Client: The target is a DUF3297 family protein from Moritella.

Target sequence: MNDTTSKPALPDHLSGNPRSPHHDEAVFQFDIGIMLNGKERFDVEEYCISEGWVKVPSHKALDRRGQPLMMTMKGKVEAFYK

Starting antibody Fv: VH: QVQLVQSGAEVKKPGSSVKVSCKASGGRLILFLISWVRQAPGQGLEWMGWIFSILDEINYAQKFQGRVIITADESSNTAYMELNSLKSEDTAVYYCAKNANDQVVIDLEGFDGYIDIWGQGTMVTVSS VL: DIVLTQTPLSLPVSLGDQASISCRSSQSLLSSNGDTYLHWYLQKPGQSPKLLIYKASNRDSGVPDRFSGSGSGTDFTLKISRVEAEDLGVYFCSQFRGFGPATFGAGTKLELK

Backbone model:
């Protein structure tokens, strides 16, 4: 049966933050992989393919609210289902 | 408004080590790419290496590989350069310097590497 | 490593002269994004180096407009249209492409005749 298990197209801009306007519950039913400059990353919290960046938390620095400082890493971004 | 203030002058014997400090103000050092550059008396500038603490990245000039250790302490907002096995030709002024960069945006392909702020320098004299 | 060759190494001038300093790079400093990663510094006697020009032609904040940088690829020039006493010192070019290594020219000492 070709039901609701079809994988939706991965969006150009996707956030793992439920409060982001770029959050998409449908894609998070599946495992998502992210490549930055041809190397897979496992710490990406947000990406934009057309603008060529990912957002990753720092393991070393906190922001003013005591949360991991978010860094923007620029490069060639590819997203895929695993 | 960013300033880099270095530790005071030192006189060392051959074979010993020196550790120069570089304290940042007006910004968070962990977000800076910090280079170390030295200048022997009457000579040009020689890059020794850099640290980019937020990425845990350190790069040493090949000439100094194995003799130099560059570190940073986030709690004191201070970078350090330690040079071991000192020789008389290591007599120089040692500078820390900050590269211009956007503190939270890292372009892995087009990183702009010009230095915009220099510390005042630390004279290290190596003599018997 | 990218080698930067400056000429001249010593440049005697009178105040009010035009001065011109060359820097030649062993490799192109033009990147695919259109920026050129060649920079100029002035070190006055007894002082730390200070940024004058970044990316070949951009003056740093507070640098007088008598300073201008030009060039592309491998050949670069720093000009001072009218030398003042405060301009005396050692000028050097520098590159820091990508994540290094950084290199510096040997310097050009601008000094009174």
């Amino acid at each position: 049966m070709n039901d609701t298990t079809s994988k939706p197209a991965l969006p150009d801009h996707l956030s793992g933050n439920p409060r982001s306007p770029h959050h998409d519950e449908a894609v998070f039913q599946f495992d998502i992989g992210i490549m930055l400059n041809g190397k897979e990353r496992f710490d990406v919290e947000e990406y934009c393919i057309s603008e060529g960046w990912v957002k990753v938390p720092s393991h070393k620095a906190l922001d003013r609210r005591g949360q991991p400082l978010m860094m923007t890493m620029k490069g060639k971004v590819e997203a895929f289902y695993k | 408004q960013v300033q880099l203030v270095q530790s005071g002058a030192e006189v060392k014997k051959p074979g010993s080590s020196v550790k120069v400090s570089c304290k940042a103000s007006g910004g968070r050092l962990i977000l800076f790419l910090i280079s170390w550059v030295r200048q022997a008396p009457g000579q040009g500038l020689e890059w020794m290496g850099w640290i980019f603490s937020i990425l845990d990245e350190i790069n040493y000039a090949q000439k100094f590989q194995g003799r130099v250790i560059i570190t940073a302490d986030e709690s004191s907002n201070t970078a350090y350069m330690e040079l071991n096995s000192l020789k008389s030709e290591d007599t120089a002024v040692y500078y820390c310097a900050k590269n211009a960069n956007d503190q939270v945006v890292i372009d892995l392909e087009g990183f702009d590497g010009y230095i915009d702020i220099w510390g005042q320098g630390t004279m290290v004299t190596v003599s018997s | 490593d990218i080698v930067l060759t400056q000429t001249p190494l010593s440049l005697p001038v009178s105040l009010g002269d035009q001065a011109s300093i060359s820097c030649r790079s062993s490799q192109s400093l033009l990147s695919s994004n259109g920026d050129t990663y060649l920079h100029w510094y002035l070190q006055k006697p007894g002082q730390s180096p200070k940024l004058l020009i970044y990316k070949a032609s951009n003056r740093d904040s507070g640098v007088p407009d008598r300073f201008s940088g030009s060039g592309s690829g491998t050949d670069f020039t720093l000009k001072i249209s009218r030398v003042e006493a405060e301009d005396l010192g050692v000028y050097f070019c520098s590159q820091f492409r990508g994540f290094g290594p950084a290199t510096f020219g040997a310097g050009t000492k601008l000094e009174l005749k």

Consultant: Every structure and binding outcome discussed here is computed rather than measured.

Client: Numbering sequentially along each chain, what does heavy-chain Leu108 to Arg do?

Consultant: This mutant is predicted to bind more tightly than the starting design and becomes the baseline. Leu108, in CDR-H3, rests against target Leu36 and makes a backbone hydrogen bond with target Lys74. Arg keeps no stable contact, so the contacts leave the gain unexplained.

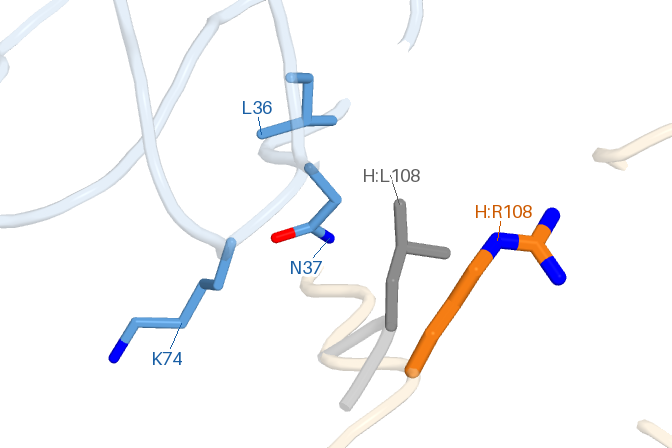
Heavy-chain Leu108 to Arg near target Leu36, Asn37 and Lys74, with the old side chain gray, the new one orange and target residues blue. The close-ups each come from a single predicted structure, whose polar contacts are dashed; a bond that most other predictions lack is treated as absent in the text.

Client: What about heavy-chain Ile106 to Phe?

Consultant: It underperforms badly in silico, so the baseline stands. Ile106, also in CDR-H3, lies against target Met73 and pairs its backbone with target Thr72 and Lys74. The mutant cannot be placed reliably on the target, which leaves the cause unclear.

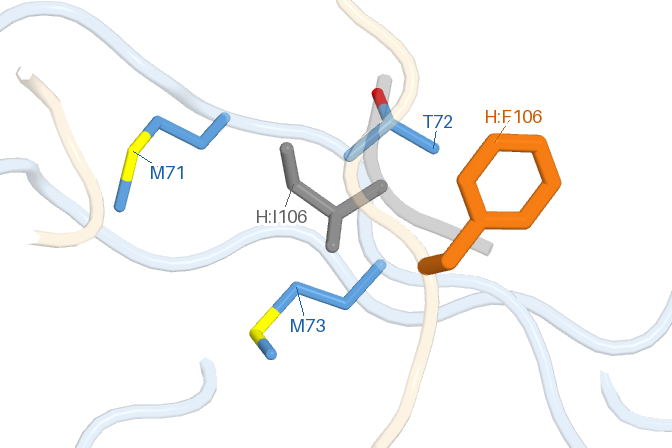
Heavy-chain Ile106 to Phe beside target Met71, Thr72 and Met73.

Client: And heavy-chain Val104 to Leu?

Consultant: Binding is predicted to be tighter, and Leu104 is carried forward. Both side chains touch target Leu69 and Met71, and the backbone hydrogen bond to target Thr72 persists. The longer Leu may fill this hydrophobic patch better. Heavy-chain Ile54 also gains contact with target Ser58.

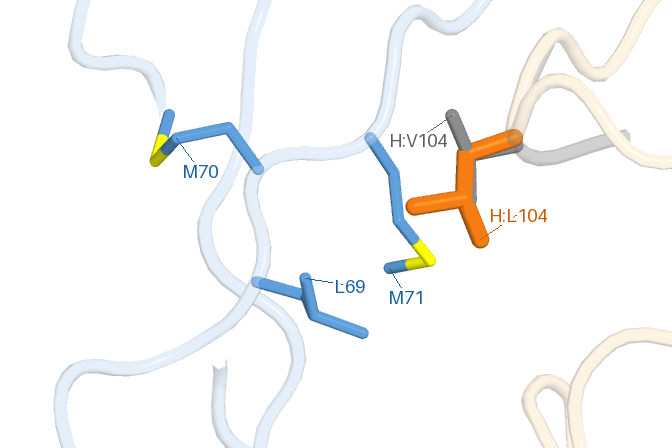
Heavy-chain Val104 to Leu beside target Leu69, Met70 and Met71.

Client: How does heavy-chain Leu55 to Phe fare?

Consultant: It is predicted to bind much more weakly and is dropped. Leu55, in CDR-H2, only grazes target Met71 and Met73. The ring may be hard to accommodate there, but no dependable complex emerges to show that.

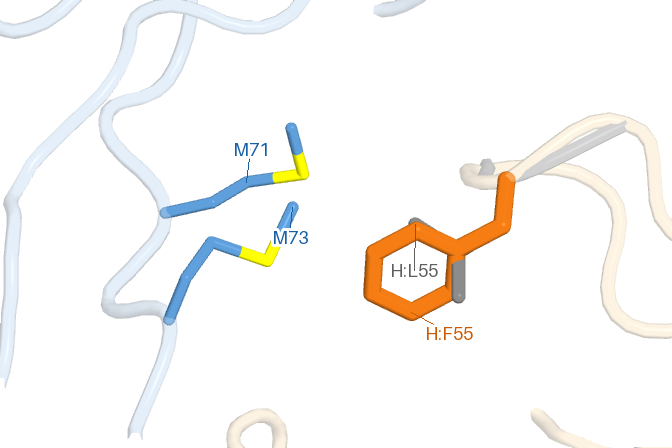
Heavy-chain Leu55 to Phe, overlaid on the baseline pose, near target Met71 and Met73.

Client: Suppose heavy-chain Arg28 to Asn, Asp56 to Tyr and Asp107 to Gly come together?

Consultant: The mutant underperforms severely in silico, and none is kept. In the baseline, Arg28 hydrogen-bonds to the backbone of target Leu62, Asp56 forms a salt bridge with target Lys60, and Asp107 leans on target Lys74. The substitutions remove all three charges and leave the binding mode uncertain, with no way to apportion blame.

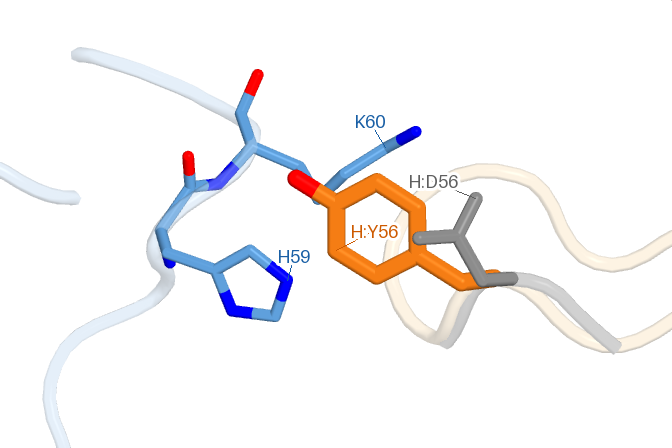
Heavy-chain Asp56 to Tyr, overlaid on the baseline pose, near target His59 and Lys60.

Client: What of heavy-chain Leu31 to Ile and Ile106 to Phe, with light-chain Asp35 to Asn?

Consultant: This combination outperforms the baseline in silico and replaces it. Phe106 keeps the backbone pairing and reaches target Met71 as well as Met73, while heavy-chain Val105 gains target Thr72. Heavy-chain residue 31 still just brushes target Leu69, and light-chain residue 35 has no lasting contact either way.

Aromatic rings often sit well against methionine, but this mutant cannot assign credit. Given its earlier result, Phe106 seems to depend on its surroundings, which now also include heavy-chain Leu104.

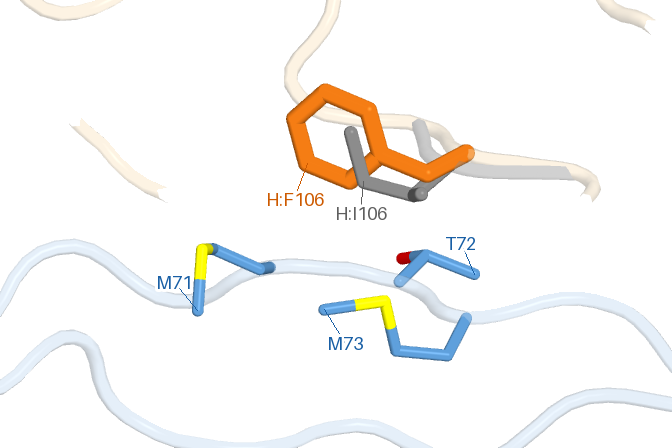
Heavy-chain Ile106 to Phe with target Met71, Thr72 and Met73.

Client: What happens with heavy-chain Ser53 to Arg?

Consultant: Weaker binding is predicted, so Ser stays. The backbone of Ser53, in CDR-H2, hydrogen-bonds to target Lys60. Arg loses that bond and brings a positive charge near the lysine, a plausible cost. Heavy-chain Asp107 also loses target Lys74, although heavy-chain Leu104 gains packing with target Met71 and heavy-chain Arg108 with target Asn37.

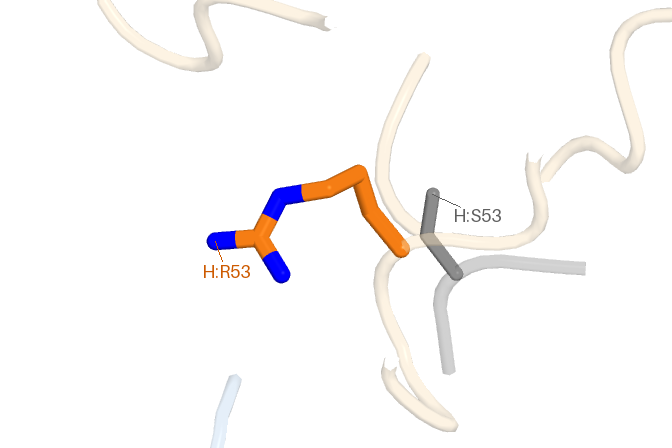
Heavy-chain Ser53 to Arg, with no target residue close enough to draw.

Client: And heavy-chain Phe106 to Gln?

Consultant: The mutant is predicted to bind far more weakly, and Phe remains. The ring covers target Met71 and Met73, whereas Gln yields no trustworthy placement. A polar amide is probably a poor partner for two methionines.

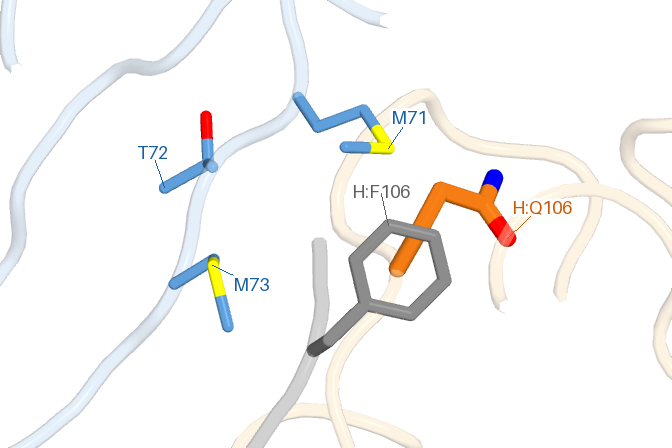
Heavy-chain Phe106 to Gln beside target Met71, Thr72 and Met73.

Client: What does light-chain Asp60 to Ala do?

Consultant: It performs about the same in silico and is not adopted. Neither residue at this CDR-L2 position holds a contact with the target, which fits the indifference to losing a charge.

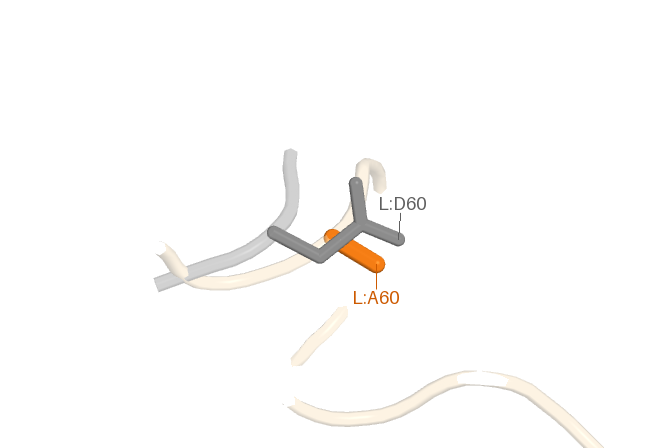
Light-chain Asp60 to Ala, with no target residue within drawing range.

Client: How about heavy-chain Ser53 to Arg, Asn99 to Gly and Gly113 to Ala, plus light-chain Ala102 to Met?

Consultant: Together they are predicted to bind more tightly, giving a new baseline. Arg53 again trades its hydrogen bond for a like charge near target Lys60. Heavy-chain Leu104 and Arg108 again pick up target Met71 and Asn37, while heavy-chain Leu55 loses target Met71.

The other three positions make no consistent target contact. Since Arg53 alone underperforms, they may help indirectly, perhaps by shaping the CDR3 loops, but the contacts do not show how.

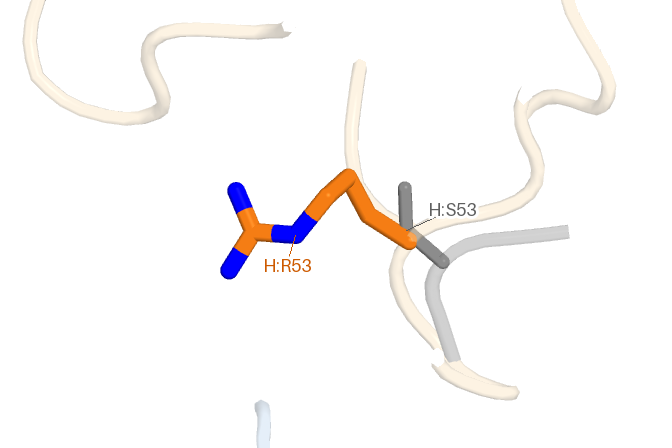
Heavy-chain Ser53 to Arg, with no target residue near enough to appear.

Client: What comes of heavy-chain Arg28 to Gln, Asp107 to Asn and Arg108 to Leu?

Consultant: That mutant underperforms in silico and is set aside. Gln28, in CDR-H1, loses the hydrogen bond to target Leu62 and only skims it and target Leu69. Asn107 and Leu108 keep the contacts with target Lys74 and Asn37, respectively. The lost bond is a reasonable suspect, though the other substitutions could contribute.

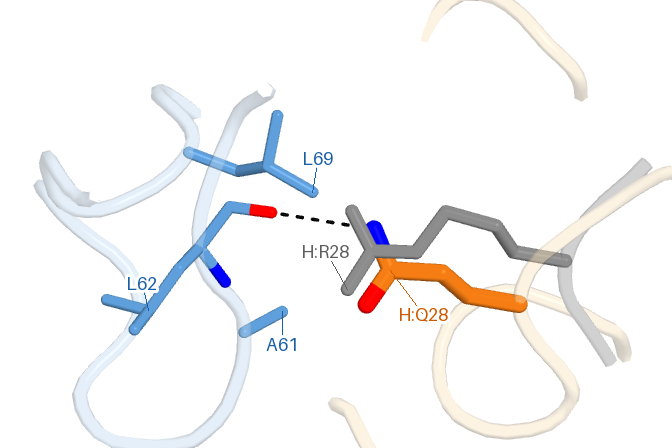
Heavy-chain Arg28 to Gln near target Ala61, Leu62 and Leu69.

Client: And heavy-chain Val105 to Ser?

Consultant: It is predicted to bind more weakly, so Val is retained. Val105 nestles against target Thr72 and Lys74, which the smaller Ser hardly reaches. Heavy-chain Arg108 also loses target Asn37, while heavy-chain Leu55 regains target Met71. Valine's branched, nonpolar shape probably both fills the space and favors an extended backbone.

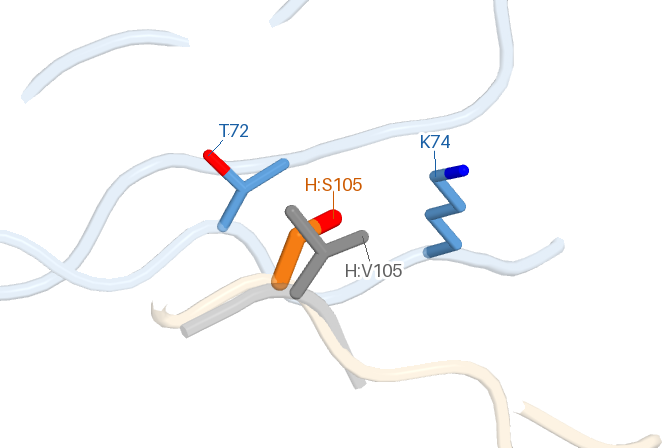
Heavy-chain Val105 to Ser beside target Thr72 and Lys74.

Client: What if heavy-chain Asp56 to Gln, Val105 to Gln and Arg108 to Tyr are combined?

Consultant: Predicted binding is much weaker, and the baseline holds. Gln56 cannot form the salt bridge to target Lys60, Gln105 puts a polar group where Val meets target Thr72 and Lys74, and Tyr108 replaces the Arg beside target Asn37. With no convincing model of the complex, their effects cannot be separated.

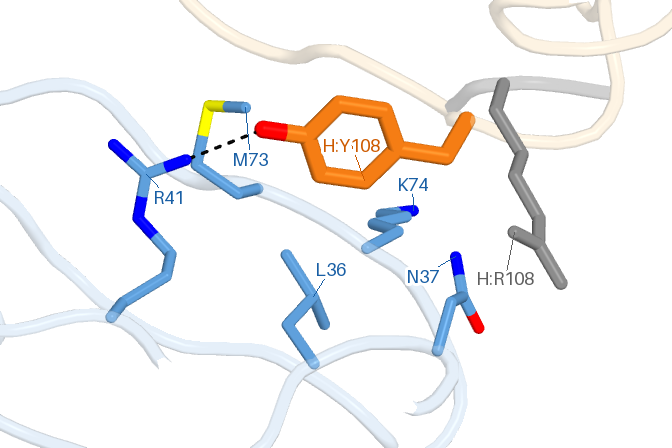
Heavy-chain Arg108 to Tyr near target Leu36, Asn37, Arg41, Met73 and Lys74.

Client: How does heavy-chain Phe106 to Ile compare?

Consultant: It underperforms by a wide margin in silico and is discarded. Ile preserves the backbone bonds to target Thr72 and Lys74 and still touches target Met73, but loses target Met71. Heavy-chain Val105 also loses target Thr72. This single substitution shows that Phe matters in the present baseline, probably because it spans both methionines.

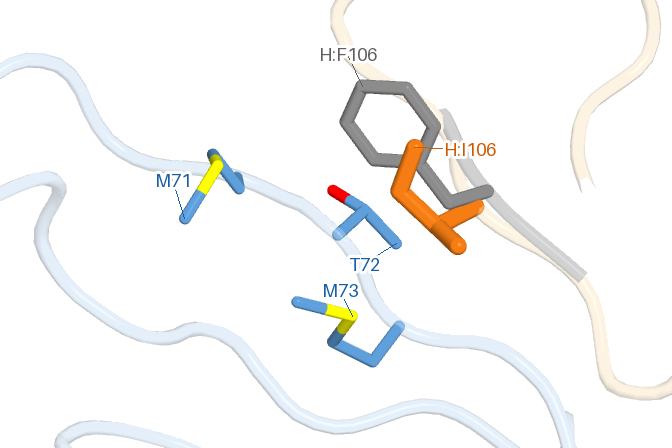
Heavy-chain Phe106 to Ile beside target Met71, Thr72 and Met73.

Client: What about heavy-chain Ile34 to Val, Leu104 to Val, Phe106 to Ile and Glu109 to Asp?

Consultant: This set is predicted to bind far more weakly and is not kept. Val104 loses target Leu69 and Ile106 loses target Met71, although the backbone bonds survive. Heavy-chain positions 34 and 109 make no regular target contact. Thinner hydrophobic packing is the likely cause, and Ile106 alone could account for a large drop.

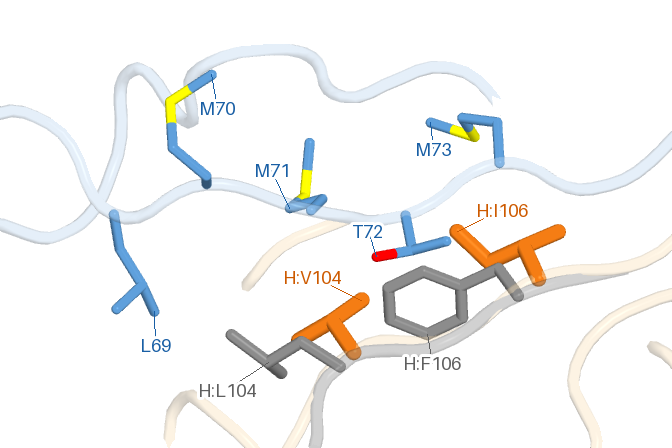
Heavy-chain Phe106 to Ile and Leu104 to Val along target Leu69 through Met73.

Client: And heavy-chain Arg53 to Ser, Asp56 to Val, Leu104 to Phe and Phe106 to Met?

Consultant: The mutant underperforms heavily in silico, leaving the baseline unchanged. Ser53 removes the like charge near target Lys60, but Val56 removes the salt-bridge partner, and both side chains over target Met71 change shape. No credible arrangement is predicted, so no single substitution can be blamed.

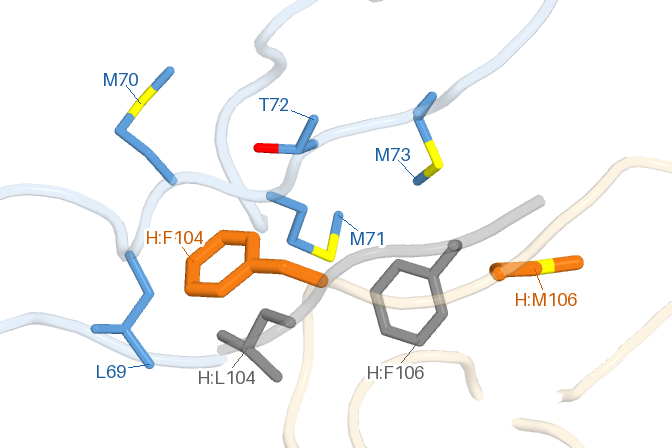
Heavy-chain Phe106 to Met and Leu104 to Phe, overlaid on the baseline pose, along target Leu69 through Met73.

Client: Which design comes out best overall?

Consultant: The one carrying heavy-chain Ile31, Arg53, Gly99, Leu104, Phe106, Arg108 and Ala113, with light-chain Asn35 and Met102. It is predicted to bind far more tightly than the starting design, with a confidently modelled interface.

Its sequence: VH: QVQLVQSGAEVKKPGSSVKVSCKASGGRLIIFLISWVRQAPGQGLEWMGWIFRILDEINYAQKFQGRVIITADESSNTAYMELNSLKSEDTAVYYCAKGANDQLVFDREGFDAYIDIWGQGTMVTVSS VL: DIVLTQTPLSLPVSLGDQASISCRSSQSLLSSNGNTYLHWYLQKPGQSPKLLIYKASNRDSGVPDRFSGSGSGTDFTLKISRVEAEDLGVYFCSQFRGFGPMTFGAGTKLELK

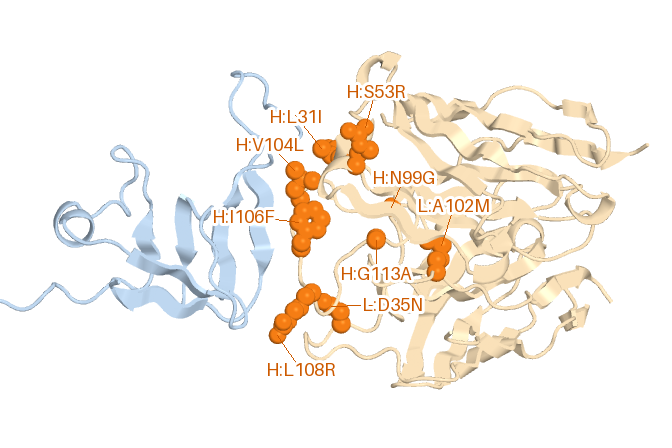
The whole final complex, with the target pale blue, the binder pale orange and side chains that differ from the start as orange spheres.

Client: What does this target want from a binder?

Consultant: The predictions favor a CDR-H3 that pairs its backbone with the target strand at Thr72 and Lys74 and presents well-fitted nonpolar side chains. On the heavy chain, that means Leu104 over target Leu69 and Met71, Val105 against target Thr72 and Lys74, and, in this setting, Phe106 across target Met71 and Met73. Heavy-chain Arg108 is favored over Leu, for reasons the contacts leave open.

Around the target's Lys60 loop, the predicted interface uses hydrophobic heavy-chain Ile30 and Ile54, acidic Asp56 for the salt bridge, and Arg28 for a hydrogen bond to target Leu62. Heavy-chain Asp107 adds contact with target Lys74. These three charged residues seem worth keeping, though none is tested alone.

The predictions disfavor smaller or polar side chains at heavy-chain positions 104 to 106, Phe at heavy-chain 55, and heavy-chain Arg53 without its accompanying substitutions.